# Substitutions in a helical minibinder against a bacterial DUF222 protein

The site on this bacterial DUF222 domain-containing protein posed a problem of mixed chemistry. Its helices and loops set leucine, alanine and proline among serine, threonine, histidine, glutamine and charged residues. A binder had to cover the nonpolar patches without stripping water from polar groups and leaving them unpaired.

Target sequence: MPPPTDVFAADVADAVSDRLLGLYAEAAEVIGQRNALDGRLVDIVAEIDGGAGPSLWGDTGCRSLPELVAWRFGMSPRNAQVMVAIARRVEVFPRLADSLREGQLSVDQFGVIAERAADGSDDHYAELAKTATVTQLRTAVKQEPRPDPE

Starting minibinder, 71 residues: MTEFEKKVIEYTKEGEKIKKVLKEATSYEEHDIATDYDVALMSYIFFQGKNDKLSEAVEEAKKEFEEYLKR

Here is the predicted structure of the unmutated complex.
Amino acid sequence: MPPPTDVFAADVADAVSDRLLGLYAEAAEVIGQRNALDGRLVDIVAEIDGGAGPSLWGDTGCRSLPELVAWRFGMSPRNAQVMVAIARRVEVFPRLADSLREGQLSVDQFGVIAERAADGSDDHYAELAKTATVTQLRTAVKQEPRPDPE
Amino acid sequence: MTEFEKKVIEYTKEGEKIKKVLKEATSYEEHDIATDYDVALMSYIFFQGKNDKLSEAVEEAKKEFEEYLKR
């Protein structure tokens, strides 16, 4: 029996690539739904923190809103801090917030922006986030002009 | 015309080239290199080049992008 040819190896590689593209499409749908649900959680956290009304968590026994989020929503302390940072700045970043709610932005992407980005940068980071990874967004935020530190 | 305004014009034109590359990108490396450059250009423009990090990021990303184009 002759050994496989380069044509046979190319056919296998094409089938693998087609399967991967199919999984990408399935994952994109799943991730979009997850991001939209995280947008709902962000809005819930913002309301708990007194978004348009009174703060609701003061009598919970929690020392901070991230502690409440970690406890009640089953998040790591770090993920809770990120969620709260986003929730406190949703009005500063309305385009980013809408992208999250529509499933086009992740909490990880929004978190690096929300924790450090300047007020007034919503349009800028909303455009960057269409293609930038979390790492690339973090780098972009670190490059922002700062008051003279020295 | 100021040096900043000249750079904005130049970087806007570079950004259009990069977006075309991104639409046609077929690999992680191609997407990553093009996005790094686009991020650097957009950040320079938005923050008006107000610190050396912005200029340095553009120069580094441009170098990587041009090297990629030679492959």

All structures and binding effects described here were computed, and none was measured.

In the starting model, the binder's second helix and the following loop made most of the contacts, reaching target residues from Ser121 to Pro145. Binder Asp32 and Asp36 formed hydrogen bonds with target Gln136. Each round changed the working design, meaning the best variant so far, and was compared with it.

## Round 1: F46L

Binder Phe46, in the second helix, rested against target Ser121 and His124. Its replacement by leucine was annotated as strongly affinity-reducing in the prediction. The variant had no reliable bound pose, so new contacts could not be assigned. Leucine is hydrophobic but lacks a flat ring, which suggested that shape mattered beside the target histidine.

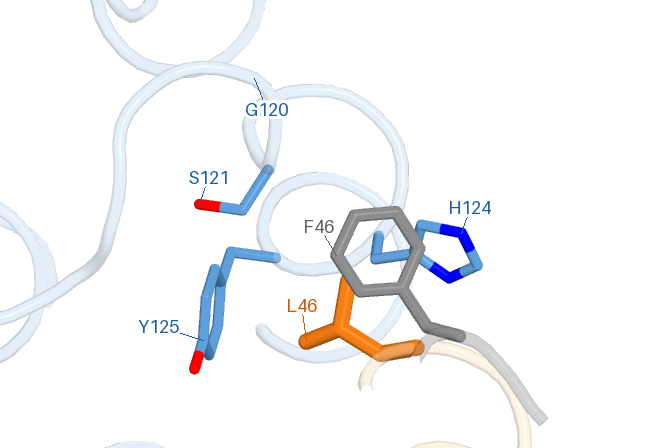
F46L near target Ser121, His124 and Tyr125, with the old side chain in gray, the new one in orange and target residues in blue. These views use one predicted model apiece and draw its polar contacts as dashes; a bond that most other predictions lack is treated as absent in the text.

## Round 2: T35M and M42F

Binder Thr35 sat against target Thr131, Ala132 and Gln136, while binder Met42 lay on target Glu127 and Leu128. The predicted outcome of T35M with M42F was a large loss of target engagement, and the binder's placement became uncertain. Either the longer methionine or the more rigid phenylalanine could have crowded the helix face, but their effects could not be separated.

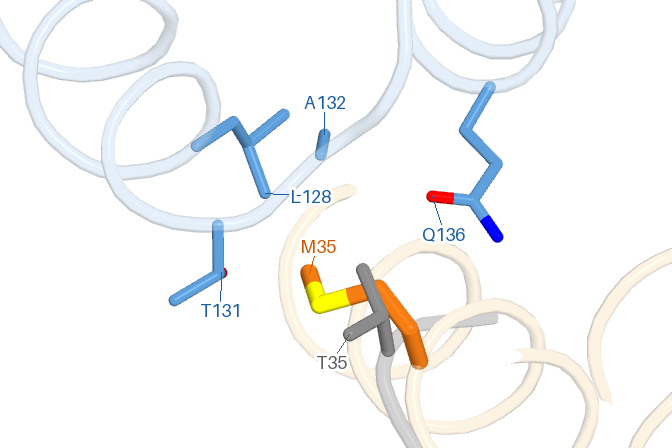
T35M with target Leu128, Thr131, Ala132 and Gln136.

## Round 3: F46Y and L54Y

Tyrosine replaced both binder Phe46, which contacted target Ser121 and His124, and third-helix Leu54, which grazed target Gln143 and Pro145. Put simply, the pair was predicted to make the binder stick far less tightly. No dependable complex emerged. An unpaired hydroxyl at position 46 or excess bulk at 54 might have been responsible.

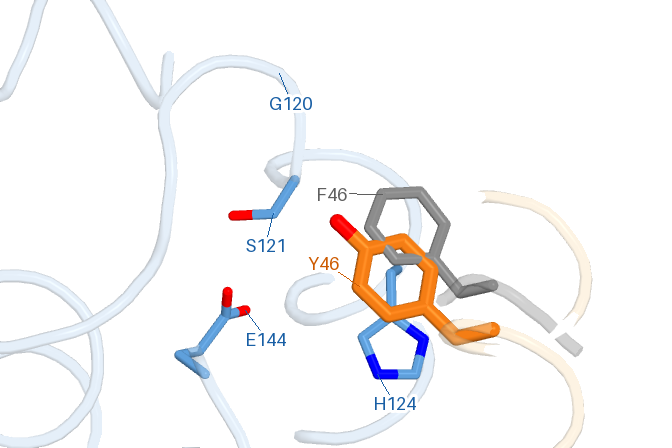
F46Y with target Gly120, Ser121, His124 and Glu144.

## Round 4: K50L

Binder Lys50, in the loop after the second helix, leaned on target Pro145. With K50L, the modelled interface was likely much worse than that of the working design, and its geometry was unresolved. Lysine can lay its methylene chain on proline while keeping its charge in water, an arrangement that shorter, branched leucine probably could not reproduce.

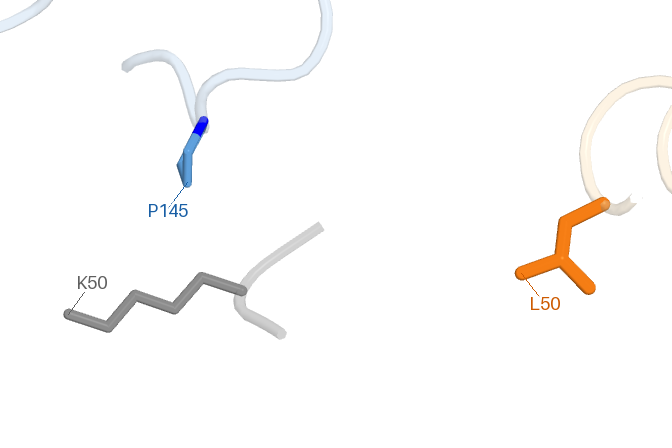
K50L laid onto the earlier design's pose, beside target Pro145.

## Round 5: F46D and N51D

Aspartate replaced binder Phe46, the partner of target Ser121 and His124, and binder Asn51, a loop residue hydrogen-bonded to the target backbone at Gln143 and Glu144. The pair was worth noting because it impaired predicted binding. No trustworthy contacts were available. Possible causes included loss of the ring, loss of the amide donor and new negative charge near target Glu144.

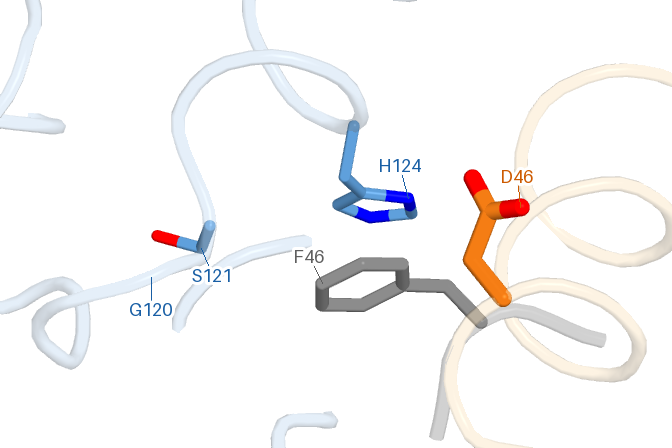
F46D with target Gly120, Ser121 and His124.

## Round 6: V39I and A57G

Binder Val39, in the second helix, contacted target Leu128, and binder Ala57, in the third, just reached target Gln143. The computed annotation for V39I with A57G was affinity-reducing, and the docking was uncertain. Isoleucine might have overfilled a close contact, or glycine might have loosened its helix, but neither was tested alone.

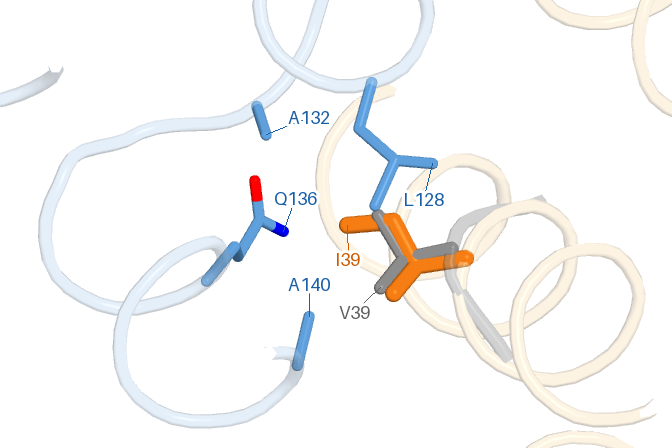
V39I with target Leu128, Ala132, Gln136 and Ala140.

## Round 7: H31N and N51M

Binder His31, early in the second helix, touched target Thr131, while binder Asn51 bonded to the backbone of target Gln143 and Glu144. For target engagement, the expected result of H31N with N51M was a large loss. The model gave no clear binding mode. Methionine's length may have suited the loop poorly, although losing the histidine ring could also have contributed.

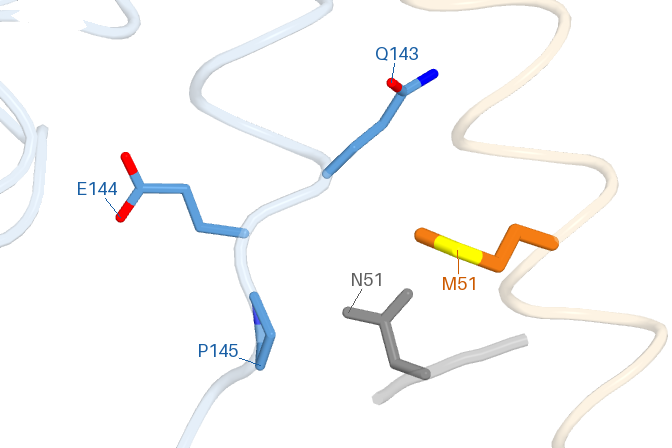
N51M laid onto the earlier design's pose, with target Gln143, Glu144 and Pro145.

## Round 8: H31Y and T35Q

These substitutions enlarged binder His31 and Thr35, which lay a helical turn apart. Both touched target Thr131, and Thr35 also met target Ala132 and Gln136. In plain terms, the variant was expected to hold the target much less tightly, and it could not be placed reliably. Both pairs that lengthened residue 35 had fared badly, hinting at limited room there without proving it.

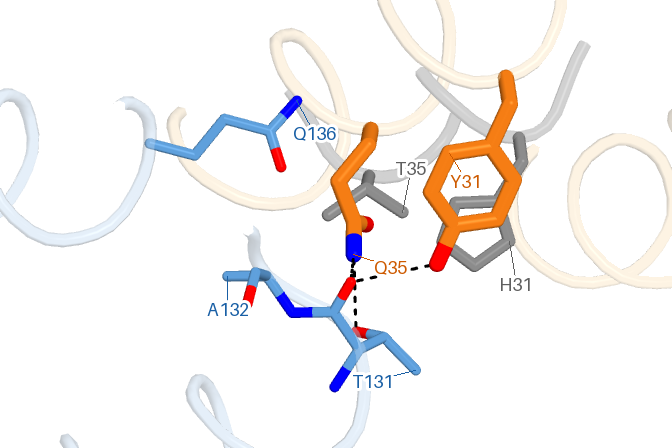
T35Q and H31Y with target Thr131, Ala132 and Gln136.

## Round 9: F47M

Binder Phe47, near the end of the second helix, covered target Glu144 and Pro145. The computed interface for F47M was likely worse than the working design's, and the methionine's contacts remained undetermined. Aromatic faces pair well with proline rings, so a flexible chain was plausibly a poorer partner.

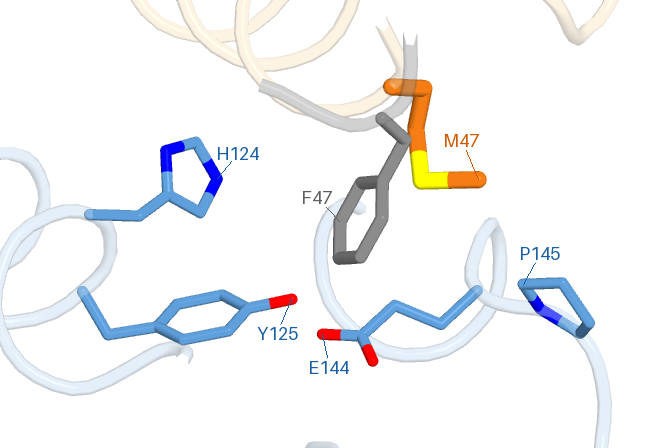
F47M with target His124, Tyr125, Glu144 and Pro145.

## Round 10: F47L

Leucine next replaced binder Phe47 at its contact with target Glu144 and Pro145. The substitution merited attention because it weakened modelled binding. Although no convincing pose was obtained, the result suggested that hydrophobicity alone was insufficient here. The starting sequence remained the working design.

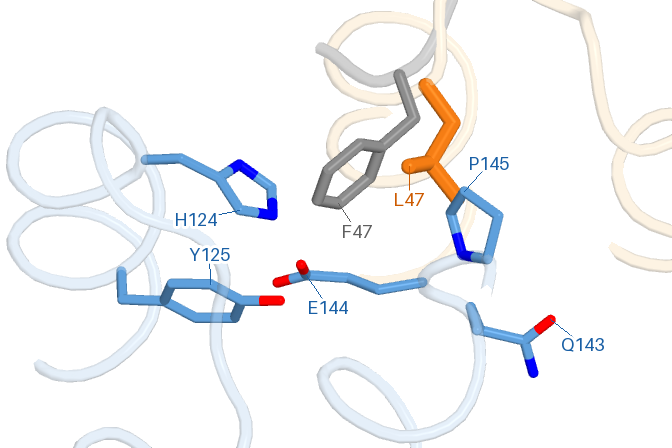
F47L with target His124, Tyr125, Gln143, Glu144 and Pro145.

## Round 11: N51S

Serine replaced binder Asn51, the loop residue hydrogen-bonded to the backbone of target Gln143 and Glu144. The prediction marked N51S as affinity-enhancing, and it was carried forward into the working design.

Ser51 settled against target Pro145 without retaining those hydrogen bonds, and binder Met42 lost its contact with target Glu127. The contacts alone did not explain the gain. One possibility was that a smaller polar side chain let the loop sit more comfortably against the proline.

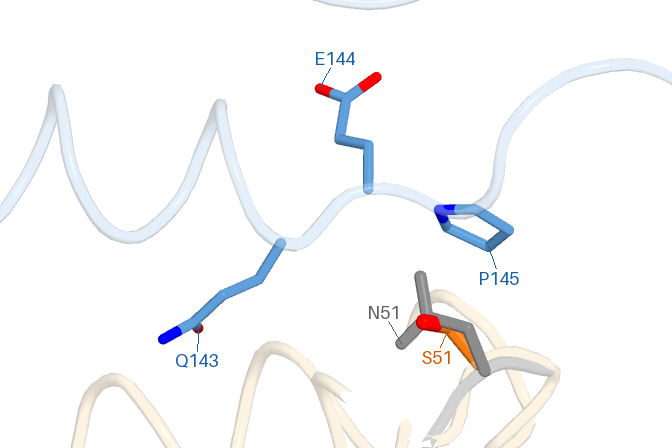
N51S with target Gln143, Glu144 and Pro145.

## Round 12: F47L with Ser51 in place

Binder Phe47 still lay over target Glu144 and Pro145 when leucine was tried in the new background. The modelled outcome for engagement was a large loss, with no well-defined complex. Leucine had now fallen short in two backgrounds, strengthening the inference that this contact depended on a broad aromatic face.

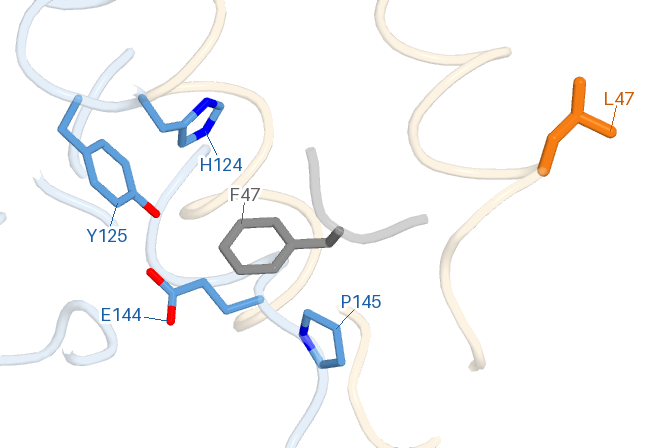
F47L laid onto the earlier design's pose, with target His124, Tyr125, Glu144 and Pro145.

## Round 13: F47P

Proline took the place of binder Phe47 opposite target Glu144 and Pro145. Simply stated, the binder was predicted to grip far less tightly, and its position was unresolved. Besides removing the aromatic surface, proline lacks the backbone amide hydrogen used in helical bonding, so it may have distorted the end of the helix.

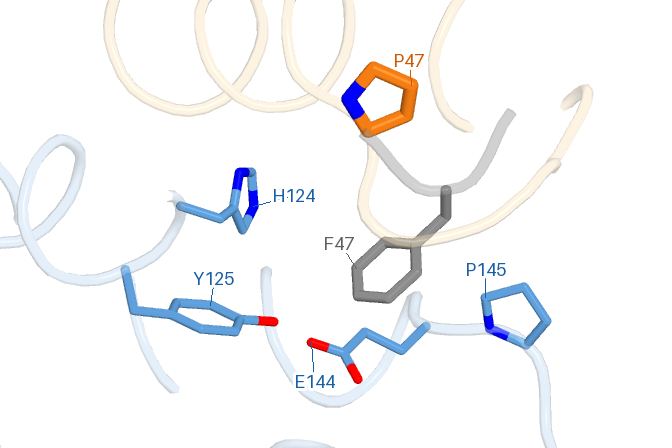
F47P with target His124, Tyr125, Glu144 and Pro145.

## Round 14: S51F

Binder Ser51 sat against target Pro145. With S51F, the predicted interface was likely far poorer than that of the working design, and no contacts could be trusted. The ring was perhaps too large for this loop position, consistent with serine having done better than asparagine.

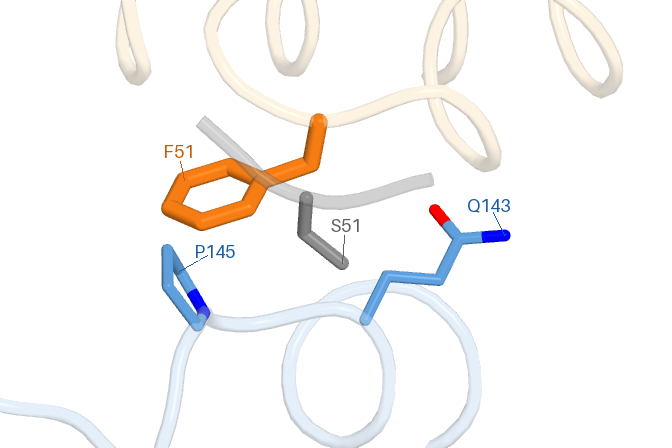
S51F with target Gln143 and Pro145.

## Round 15: K53F

Binder Lys53, in the third helix, lay along target Gln143 and near the like charge of target Arg146. K53F was worth a look because it reduced predicted binding.

Phe53 only brushed target Gln143, while binder Met42 regained its contact with target Glu127. Any relief of charge repulsion was apparently outweighed, possibly by poorer packing and a nonpolar ring left with little to cover.

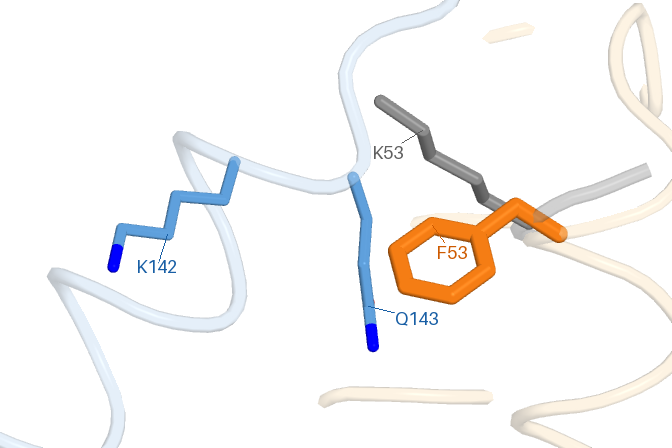
K53F with target Lys142 and Gln143.

## Round 16: D38Y and E56K

Neither binder Asp38, in the second helix, nor binder Glu56, in the third, had a persistent target contact. D38Y with E56K was annotated as strongly affinity-enhancing in the model, and both substitutions joined the working design.

Tyr38 packed against target Leu128, whereas Lys56 made no lasting contact. The ring plausibly extended the nonpolar cover that binder Val39 and Met42 gave this leucine. The pair also made the binder less negative, which might have suited an acidic target, so neither substitution could take sole credit.

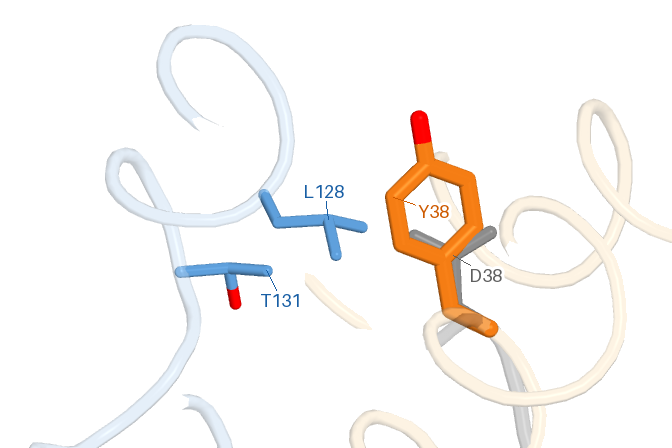
D38Y with target Leu128 and Thr131.

## Round 17: F46H

Histidine replaced binder Phe46 against target Ser121 and His124. The predicted outcome for engagement was essentially no change, and the working design kept phenylalanine.

His46 preserved the packing with target His124 and formed a hydrogen bond to target Ser121. Set beside the leucine result, this suggested that a flat ring mattered more than hydrophobicity. The new bond may have only repaid the cost of removing water from a more polar ring.

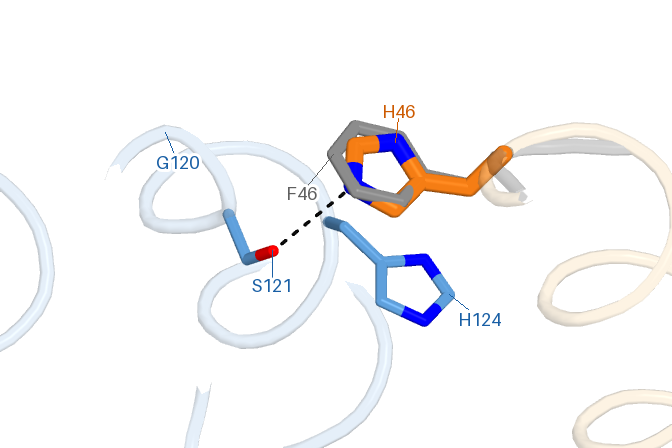
F46H with target Gly120, Ser121 and His124.

## Round 18: A57L

Binder Ala57 made only glancing contact with target Gln143. Put simply, A57L was expected to make the binder stick less tightly, and it was not kept.

Leu57 made fuller contact with target Gln143, but binder Val39 lost target Leu128, and binder Lys50 and Ser51 both lost target Pro145. The larger side chain appeared to act as a wedge, improving local packing while shifting the rest of the interface.

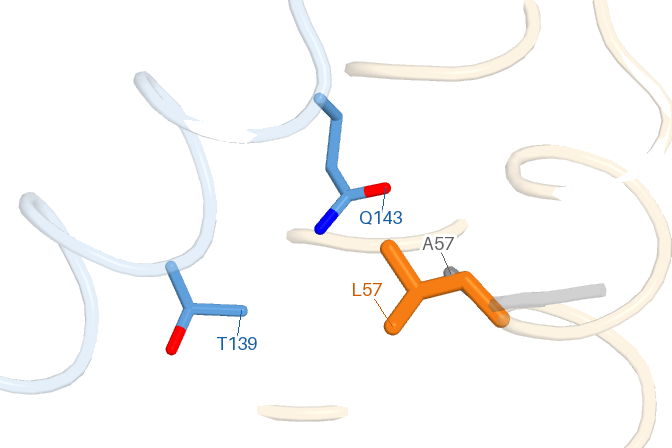
A57L with target Thr139 and Gln143.

## The design carrying D38Y, N51S and E56K

The best design overall came from round 16. Its predicted binding was far better than that of the starting sequence, and its interface was modelled with confidence.

Final sequence: MTEFEKKVIEYTKEGEKIKKVLKEATSYEEHDIATDYYVALMSYIFFQGKSDKLSKAVEEAKKEFEEYLKR

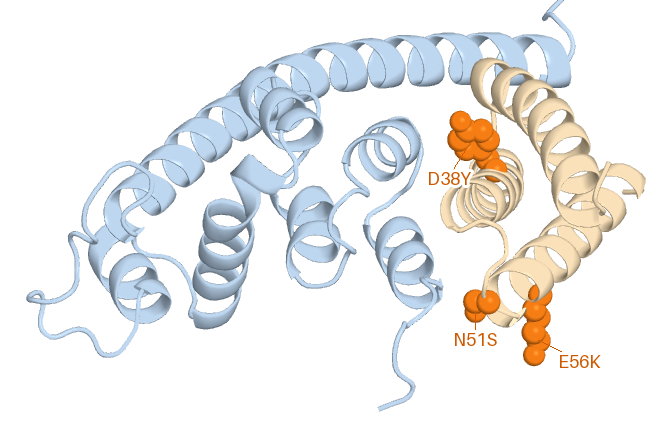
The whole final complex, with the target in pale blue, the binder in pale orange and side chains that differ from the start as orange spheres.

## What this target wants from a binder

The predictions favored a helix that matched polar and nonpolar patches in turn. Binder Asp32 and Asp36, which were never varied, hydrogen-bonded to target Gln136, and compact binder Thr35 fitted against target Thr131, Ala132 and Gln136. Binder Tyr38, Val39 and Met42 supplied nonpolar surface around target Leu128, with Val39 also reaching target Ala140. On the flanks, binder Leu22 met target Thr131, and binder Leu54 met target Gln143 and Pro145. The benefit of Tyr38 was established only together with Lys56.

The clearest predicted preferences lay at the end of the binder's second helix and in its loop. Position 46 favored a flat ring, phenylalanine or histidine, against target Ser121 and His124. Around target Pro145, the models favored phenylalanine at binder position 47, lysine at 50 and a small serine at 51.

The predictions argued against aliphatic replacements for either ring, leucine at 50, bulk at 51 or 57, and phenylalanine at 53. Added hydrophobic bulk was favored only in the variant where it reached target Leu128 and left the other contacts intact.